Student: The target is a 4'-phosphopantetheinyl transferase family protein from an unclassified Streptomyces: MLISSGLEFSLSYSGDLVLIGAASGPIGVDVEPAPQLEVAEQLAKSLHPAECEEVETALPEDRPAVFARLWARKEAYLKGLGTGLGRDAAADDVRGDLPGWCLTDLPVDSGYAAALAVGSTAPSTLLLHRALPG

The binder starts as this nanobody: QVQLQESGGGLVQAGGSLRLSCAASGNISEIRALGWYRQAPGKEREFVAAILSDWLKSYADSVKGRFTISRDNAKNTVYLQMNSLKPEDTAVYYCASLYYDYWGQGTQVTVSS

Predicted starting complex, target first:
């Protein structure tokens, strides 16, 4: 990113949903569809142990949504950090806030989860937009 | 619309190796989370491995330590490296979306004893 306007941006798509965030500091946004039950259960084993426990203790019909919520928060956080270098998905517990970061669930259509991560002092602006496929 | 095309199957001796490929095309947002499943004759389709990102991968217990899933984002291709193959790994292997109901046609892997 080469823009020096004082704004930071983050972009995510899923299906025909587009989520765009802007802030005067570090920001990440993410939108994820809920996976199939078996996928949610398998992938949760690779998350932070406390996150995995939250998925496993939910009712089976809720596990896809619980996983999607956790994953959207984790991706938003990792995008905000700028850690393209492969920070371990198990390293951080995104069920709550993290030092220096506010994580927020964003309202989206049923079957999806979305999240925002911003540095604690950064004001932010969000745009959720539905785009036609293609 | 997503299309998934498997390749790399074949006949191999027990203890051998194969690498499967899954080339994906279509809506980019729908092909970022792919996995491998397999179905042996007379059995139900079972999960083998999944990749959501370079750091979030998962494997069935029966293949851990022998199979490795990876992804080439520039080619939109997911790979399954299968080492130390056993006769019980014989199956049709399918590439599939983890979030959507997209499936490839499958590629046969046969491990002879």
């Amino acid at each position: 990113m080469l823009i020096s306007s004082g704004l930071e941006f983050s972009l995510s798509y899923s299906g025909d949903l587009v989520l765009i965030g802007a802030a005067s500091g570090p920001i990440g946004v993410d939108v994820e569809p809920a996976p199939q039950l078996e996928v949610a259960e398998q992938l949760a084993k690779s998350l932070h142990p406390a996150e995995c426990e939250e998925v496993e203790t939910a009712l089976p019909e809720d596990r896809p949504a619980v996983f999607a919520r956790l994953w959207a928060r984790k991706e938003a956080y990792l995008k905000g950090l700028g850690t393209g270098l492969g920070r371990d998905a198990a390293a951080d517990d995104v069920r709550g806030d993290l030092p220096g970061w506010c994580l927020t669930d964003l309202p989206v259509d049923s079957g999806y989860a979305a999240a925002l991560a911003v540095g604690s002092t950064a004001p932010s602006t969000l745009l959720l937009h539905r785009a036609l496929p293609g | 619309q997503v299309q998934l095309q498997e390749s790399g199957g074949g006949l191999v001796q027990a203890g051998g190796s194969l690498r499967l490929s899954c080339a994906a095309s279509g809506n980019i947002s729908e092909i970022r989370a792919l996995g491998w499943y397999r179905q042996a004759p007379g059995k139900e389709r079972e999960f083998v491995a999944a990749i959501l990102s370079d750091w979030l991968k998962s494997y069935a217990d029966s293949v851990k330590g022998r199979f490795t899933i990876s992804r080439d984002n520039a080619k939109n291709t997911v790979y399954l490296q299968m080492n130390s193959l056993k006769p019980e790994d014989t199956a049709v292997y399918y590439c599939a979306s983890l979030y959507y109901d997209y499936w490839g046609q499958g590629t046969q892997v046969t491990v002879s004893s």

How does it sit?

Tutor: Every structure and binding change here is a computed prediction, not an observation. Numbering runs sequentially along each chain, without an antibody scheme.

In CDR1, S29 touches target Y13, while R32 forms a salt bridge with target E32. In CDR2, L52, W55 and L56 gather around target W71. Framework F47 meets target Q42, and CDR3's L98 and Y99 cover target V39, P33 and P35.

Student: The first step is K57T in CDR2, where the lysine's backbone hydrogen-bonds to target S46. Is the prediction better, worse or a tie?

Tutor: Better, so this becomes the parent sequence, on which the next step builds. Threonine keeps that bond. Binder L56 gains target L43, while R32 loses a hydrogen bond to target V31. These contacts don't clearly explain the gain.

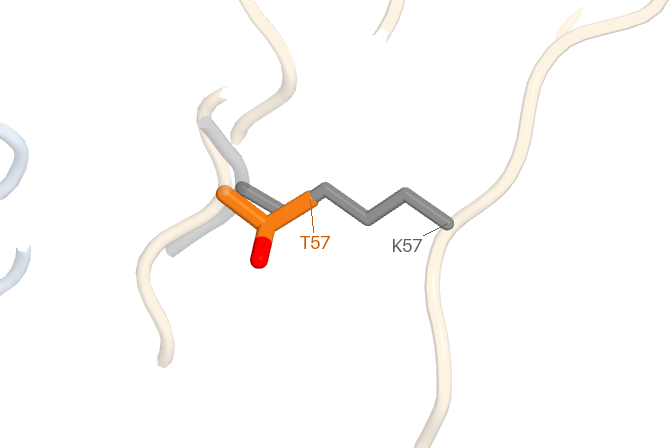
K57T, with no target residue near enough to draw; close-ups show old side chains gray, new ones orange and target residues blue. These views use one predicted model apiece and draw its polar contacts as dashes; the text counts only contacts that most of the models share.

Student: In CDR2, S58 touches target Q42 and L43, hydrogen-bonding to the former's backbone. Should I expect S58L to leave binding intact, or change it?

Tutor: Expect a change for the better, and the parent sequence takes it. The pose shifts, with leucine against target L43 and S46, and binder Y37 bonding to target Q42. A larger nonpolar side chain probably suits this helix face.

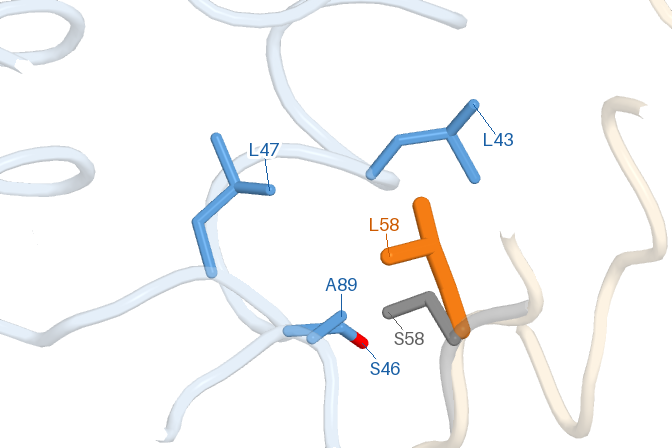
S58L with target L43, S46, L47 and A89, the old binder overlaid on the new pose.

Student: D101 in CDR3 has no steady target contact. Does binding get worse or better with D101G?

Tutor: Most likely neither, by prediction, so D101 stays. Glycine makes no lasting contact either, suggesting that this position contributes little.

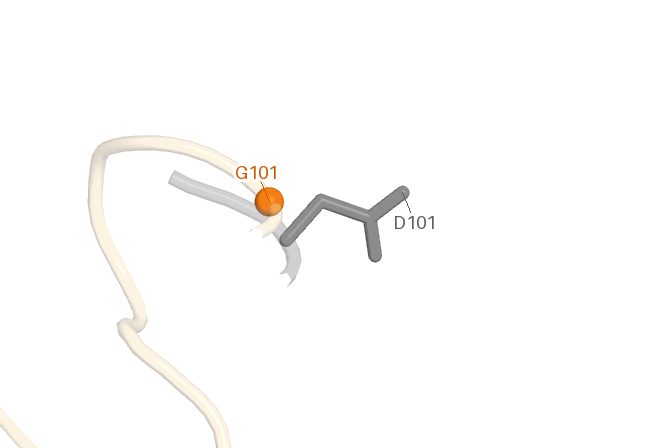
D101G, with no target residue near enough to draw.

Student: L52 in CDR2 rests against target W71. Does L52S leave affinity intact?

Tutor: No, predicted affinity actually increases, and the substitution carries forward. Serine hydrogen-bonds to target E75, as binder S53 stops doing so. Binder R32 gains a salt bridge to target D30 and bonds to the backbones of Y13 and V31. A small hydroxyl may fit this acidic patch better than leucine.

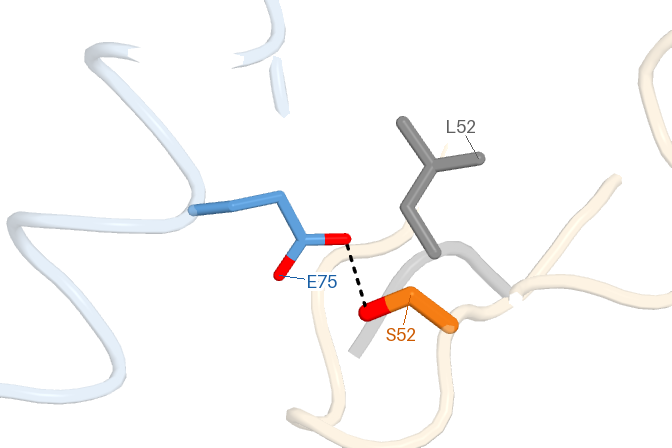
L52S with target E75, the old binder overlaid on the new pose.

Student: L56 in CDR2 nestles among target W71, K74, E75, L78 and A89. How would you tag L56E: better, worse or tie?

Tutor: Far worse in the prediction, so leucine stays. No reliable pose emerges, leaving no contacts to read. Burying a carboxylate among nonpolar groups, beside target E75, is plausibly costly.

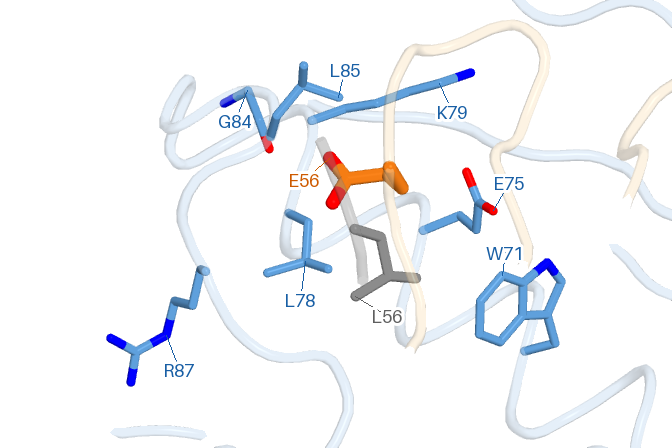
L56E with target W71, E75, L78, K79, G84, L85 and R87.

Student: Should I expect L56Y, replacing that same leucine, to change binding?

Tutor: Yes, expect it to be far worse; the parent sequence stands. Tyrosine reaches target R87 and D88 and hydrogen-bonds to D92, but loses W71 and E75. The ring may be too large to sit where leucine does.

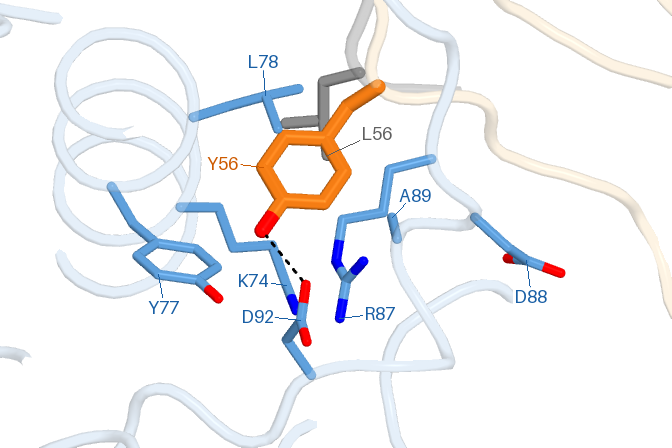
L56Y with target K74, Y77, L78, R87, D88, A89 and D92.

Student: Binder R32 pairs with target D30 and E32 and hydrogen-bonds to S12, Y13 and V31; binder S52 bonds to target E75. Is binding worse or better with R32F plus S52G?

Tutor: Worse, the model predicts, so neither is kept. Phenylalanine touches only target P33, and glycine just grazes W71 and E75. Losing the polar network probably hurts, though the blame can't be divided.

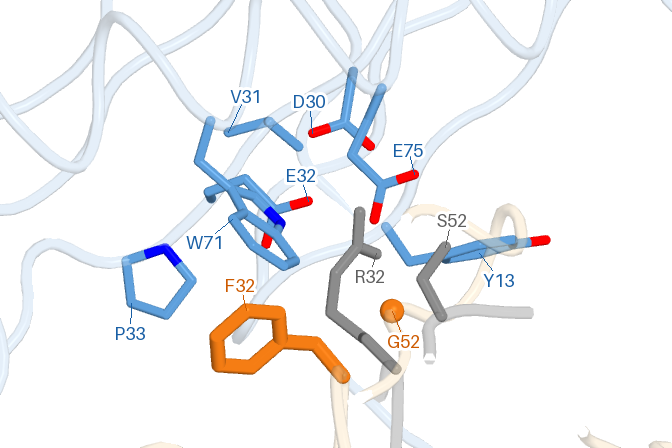
R32F and S52G with target Y13, D30, V31, E32, P33, W71 and E75.

Student: L56N replaces the leucine between target W71 and L78, while L98I replaces CDR3's contact with target L43 and W71. Does the pair leave affinity intact?

Tutor: No, predicted affinity drops sharply, and both are discarded. The binder can't be placed with confidence. A polar residue at 56 may be the trouble, but neither substitution is isolated.

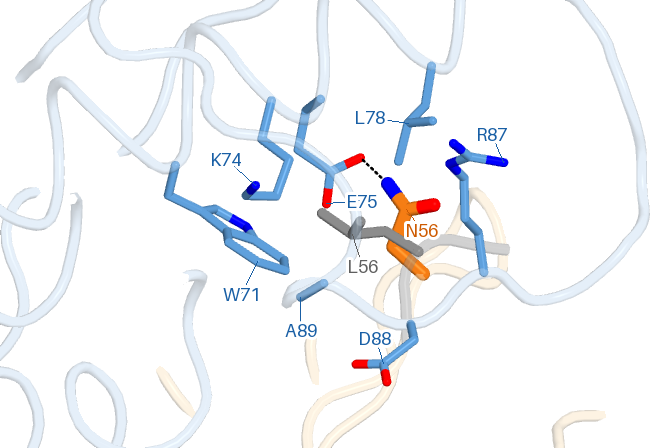
L56N with target W71, K74, E75, L78, R87, D88 and A89.

Student: L56F alters that same site, together with Y59L in CDR2, where the backbone bonds to target S46. Better, worse or tie?

Tutor: Far worse, as computed, so neither carries forward. Phenylalanine touches the same residues as leucine, and the backbone bond survives, so the contacts don't explain it. Crowding at 56 or losing the ring at 59 could be responsible.

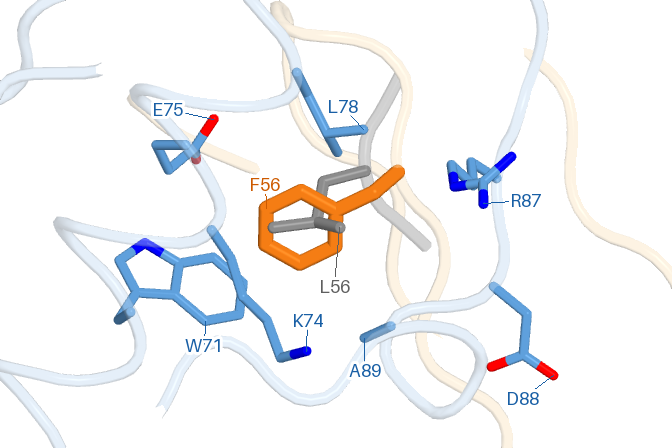
L56F with target W71, K74, E75, L78, R87, D88 and A89.

Student: D54 in CDR2 touches target K79, near the like charges of target D30 and E75. Should I expect D54W to change binding?

Tutor: Expect it to stay about the same, so D54 remains. Tryptophan also leans on K79. Removing the charge brings no clear benefit, suggesting that the repulsion is mild.

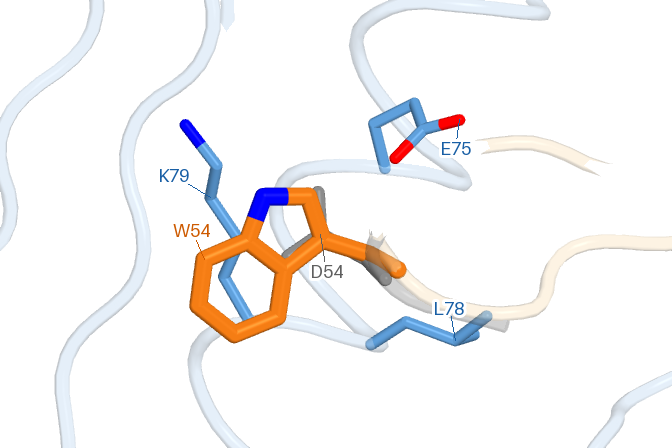
D54W with target E75, L78 and K79.

Student: Binder L98 lies against target L43 and W71. Does binding get worse or better with L98F?

Tutor: Neither, according to the model, and leucine stays. Phenylalanine keeps both contacts and adds target F67. There seems to be room for a ring, but little reward.

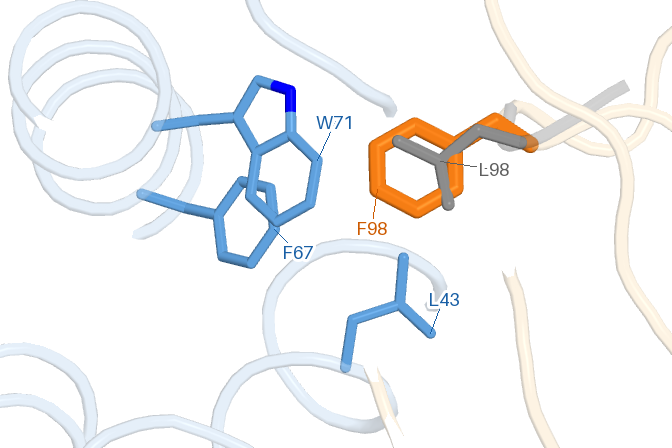
L98F with target L43, F67 and W71.

Student: Binder R32 bridges target D30 and E32, while W55 in CDR2 touches target G84 and bonds backbone to backbone with R87. Does R32K with W55G leave affinity intact?

Tutor: No, modelled affinity rises, and both enter the parent sequence. Lysine keeps the salt bridges, and glycine the backbone bond. Binder L58 gains target L47, and binder Y99 gains target V39 and L43. Shedding bulk may let the binder settle closer, though this step alone can't credit either substitution.

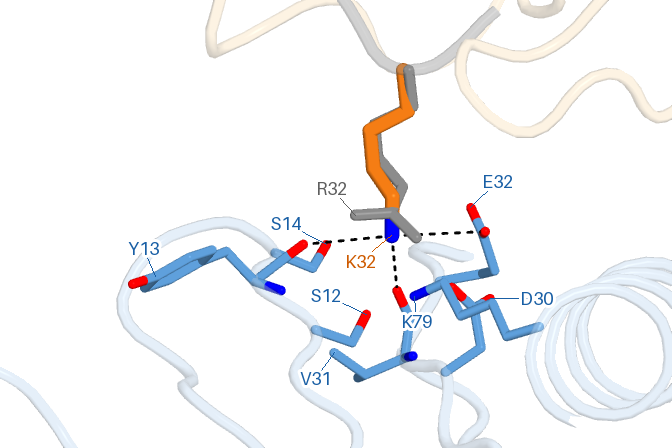
R32K with target S12, Y13, S14, D30, V31, E32 and K79.

Student: K32R restores arginine where lysine pairs with those two target acids. Which tag applies: better, worse or tie?

Tutor: A predicted tie, so lysine stays. Arginine makes the same salt bridges and the same bonds to the backbones of target Y13 and V31. Either cation appears to serve, which points to W55G as the source of the previous gain.

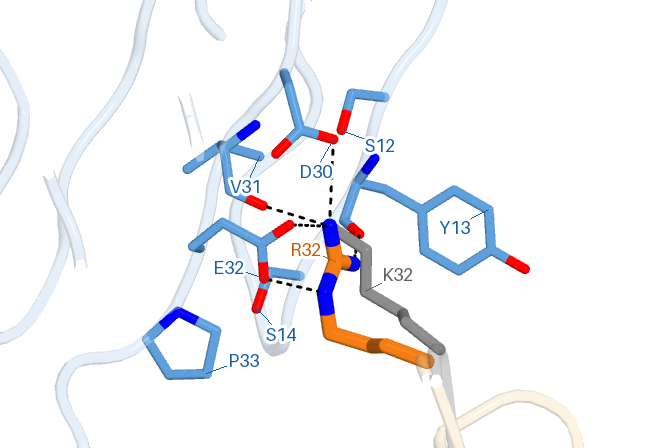
K32R with target S12, Y13, S14, D30, V31, E32 and P33.

Student: Y99 in CDR3 hydrogen-bonds to target P33's backbone and contacts P33, A34, P35, V39, L43 and F67. Should I expect Y99K to leave binding intact?

Tutor: No, expect a large change for the worse; tyrosine stays. Lysine retains only P33, and binder F47, L58 and L98 lose contacts too. A slender, charged chain probably can't cover this nonpolar surface as a ring does.

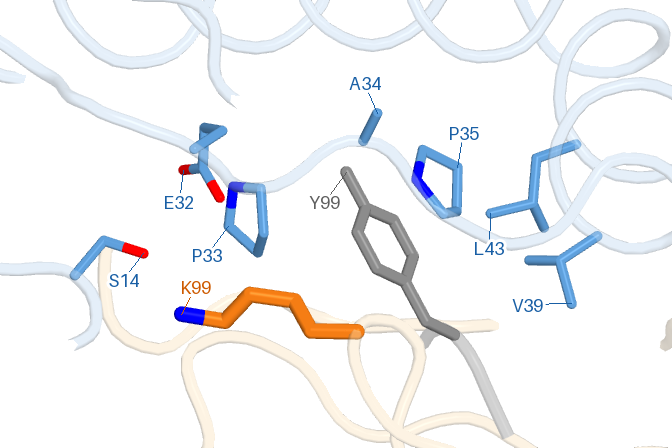
Y99K with target S14, E32, P33, A34, P35, V39 and L43.

Student: Y99R replaces that same tyrosine, and Y100R its neighbor, which touches target V39. Together, worse or better?

Tutor: Worse, by prediction, so both tyrosines remain. R99 touches only target P33, while R100 keeps V39 and hydrogen-bonds to target Q42. Lost packing at 99 is the likely cause, although the pair doesn't isolate it.

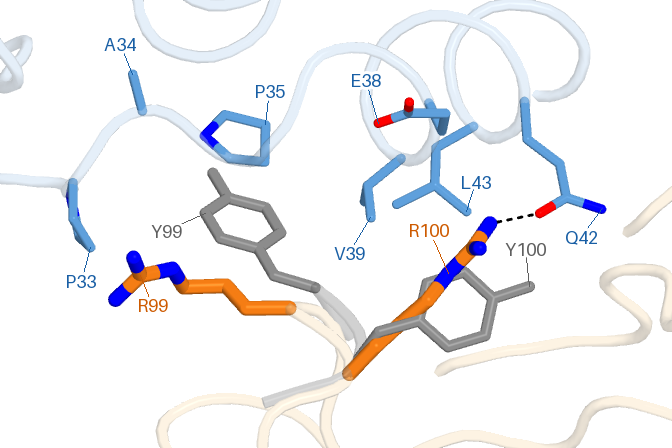
Y99R and Y100R with target P33, A34, P35, E38, V39, Q42 and L43.

Student: Binder G55 bonds to target R87's backbone, and Y100 rests on target V39. Does G55Q with Y100I leave affinity intact?

Tutor: Yes, predicted affinity is about the same, and the parent sequence is unchanged. Both contacts persist. Position 55 apparently works through its backbone and needn't be glycine.

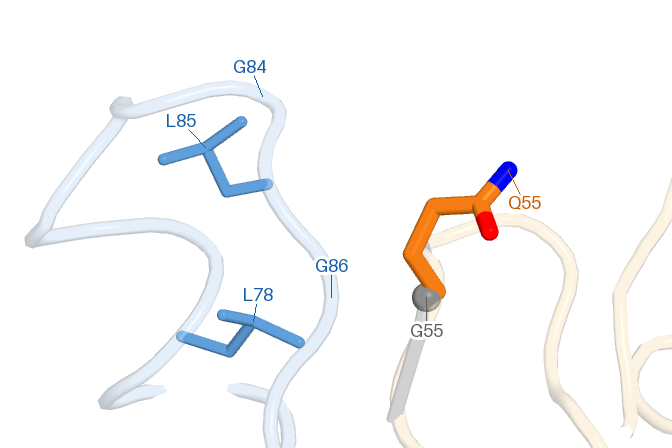
G55Q with target L78, G84, L85 and G86.

Student: Which design is best overall?

Tutor: The one carrying R32K, L52S, W55G, K57T and S58L: QVQLQESGGGLVQAGGSLRLSCAASGNISEIKALGWYRQAPGKEREFVAAISSDGLTLYADSVKGRFTISRDNAKNTVYLQMNSLKPEDTAVYYCASLYYDYWGQGTQVTVSS

It is predicted to bind far better than the start, with a confidently modelled interface.

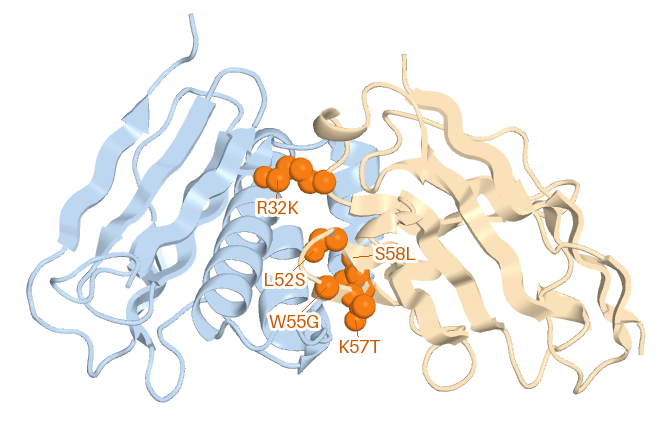
The final complex, target pale blue and binder pale orange, with side chains that differ from the start as orange spheres.

Student: What does this target want from a binder?

Tutor: The predictions favor nonpolar packing at three binder positions: leucine at 56 against target W71 and A89, leucine at 58 against target L43 and L47, and tyrosine at 99 across target P33, V39 and F67. Beside these, they favor lysine or arginine at 32 for target D30 and E32, and a small hydroxyl at 52 for target E75. Threonine suits 57, which joins 55 and 59 in making backbone hydrogen bonds to the target.

The modelled interface tolerates tryptophan at 54, phenylalanine at 98 and glycine at 101. It disfavors tryptophan at 55, glutamate or tyrosine at 56, a positive charge replacing the ring at 99, and removing the polar groups at 32 and 52 together.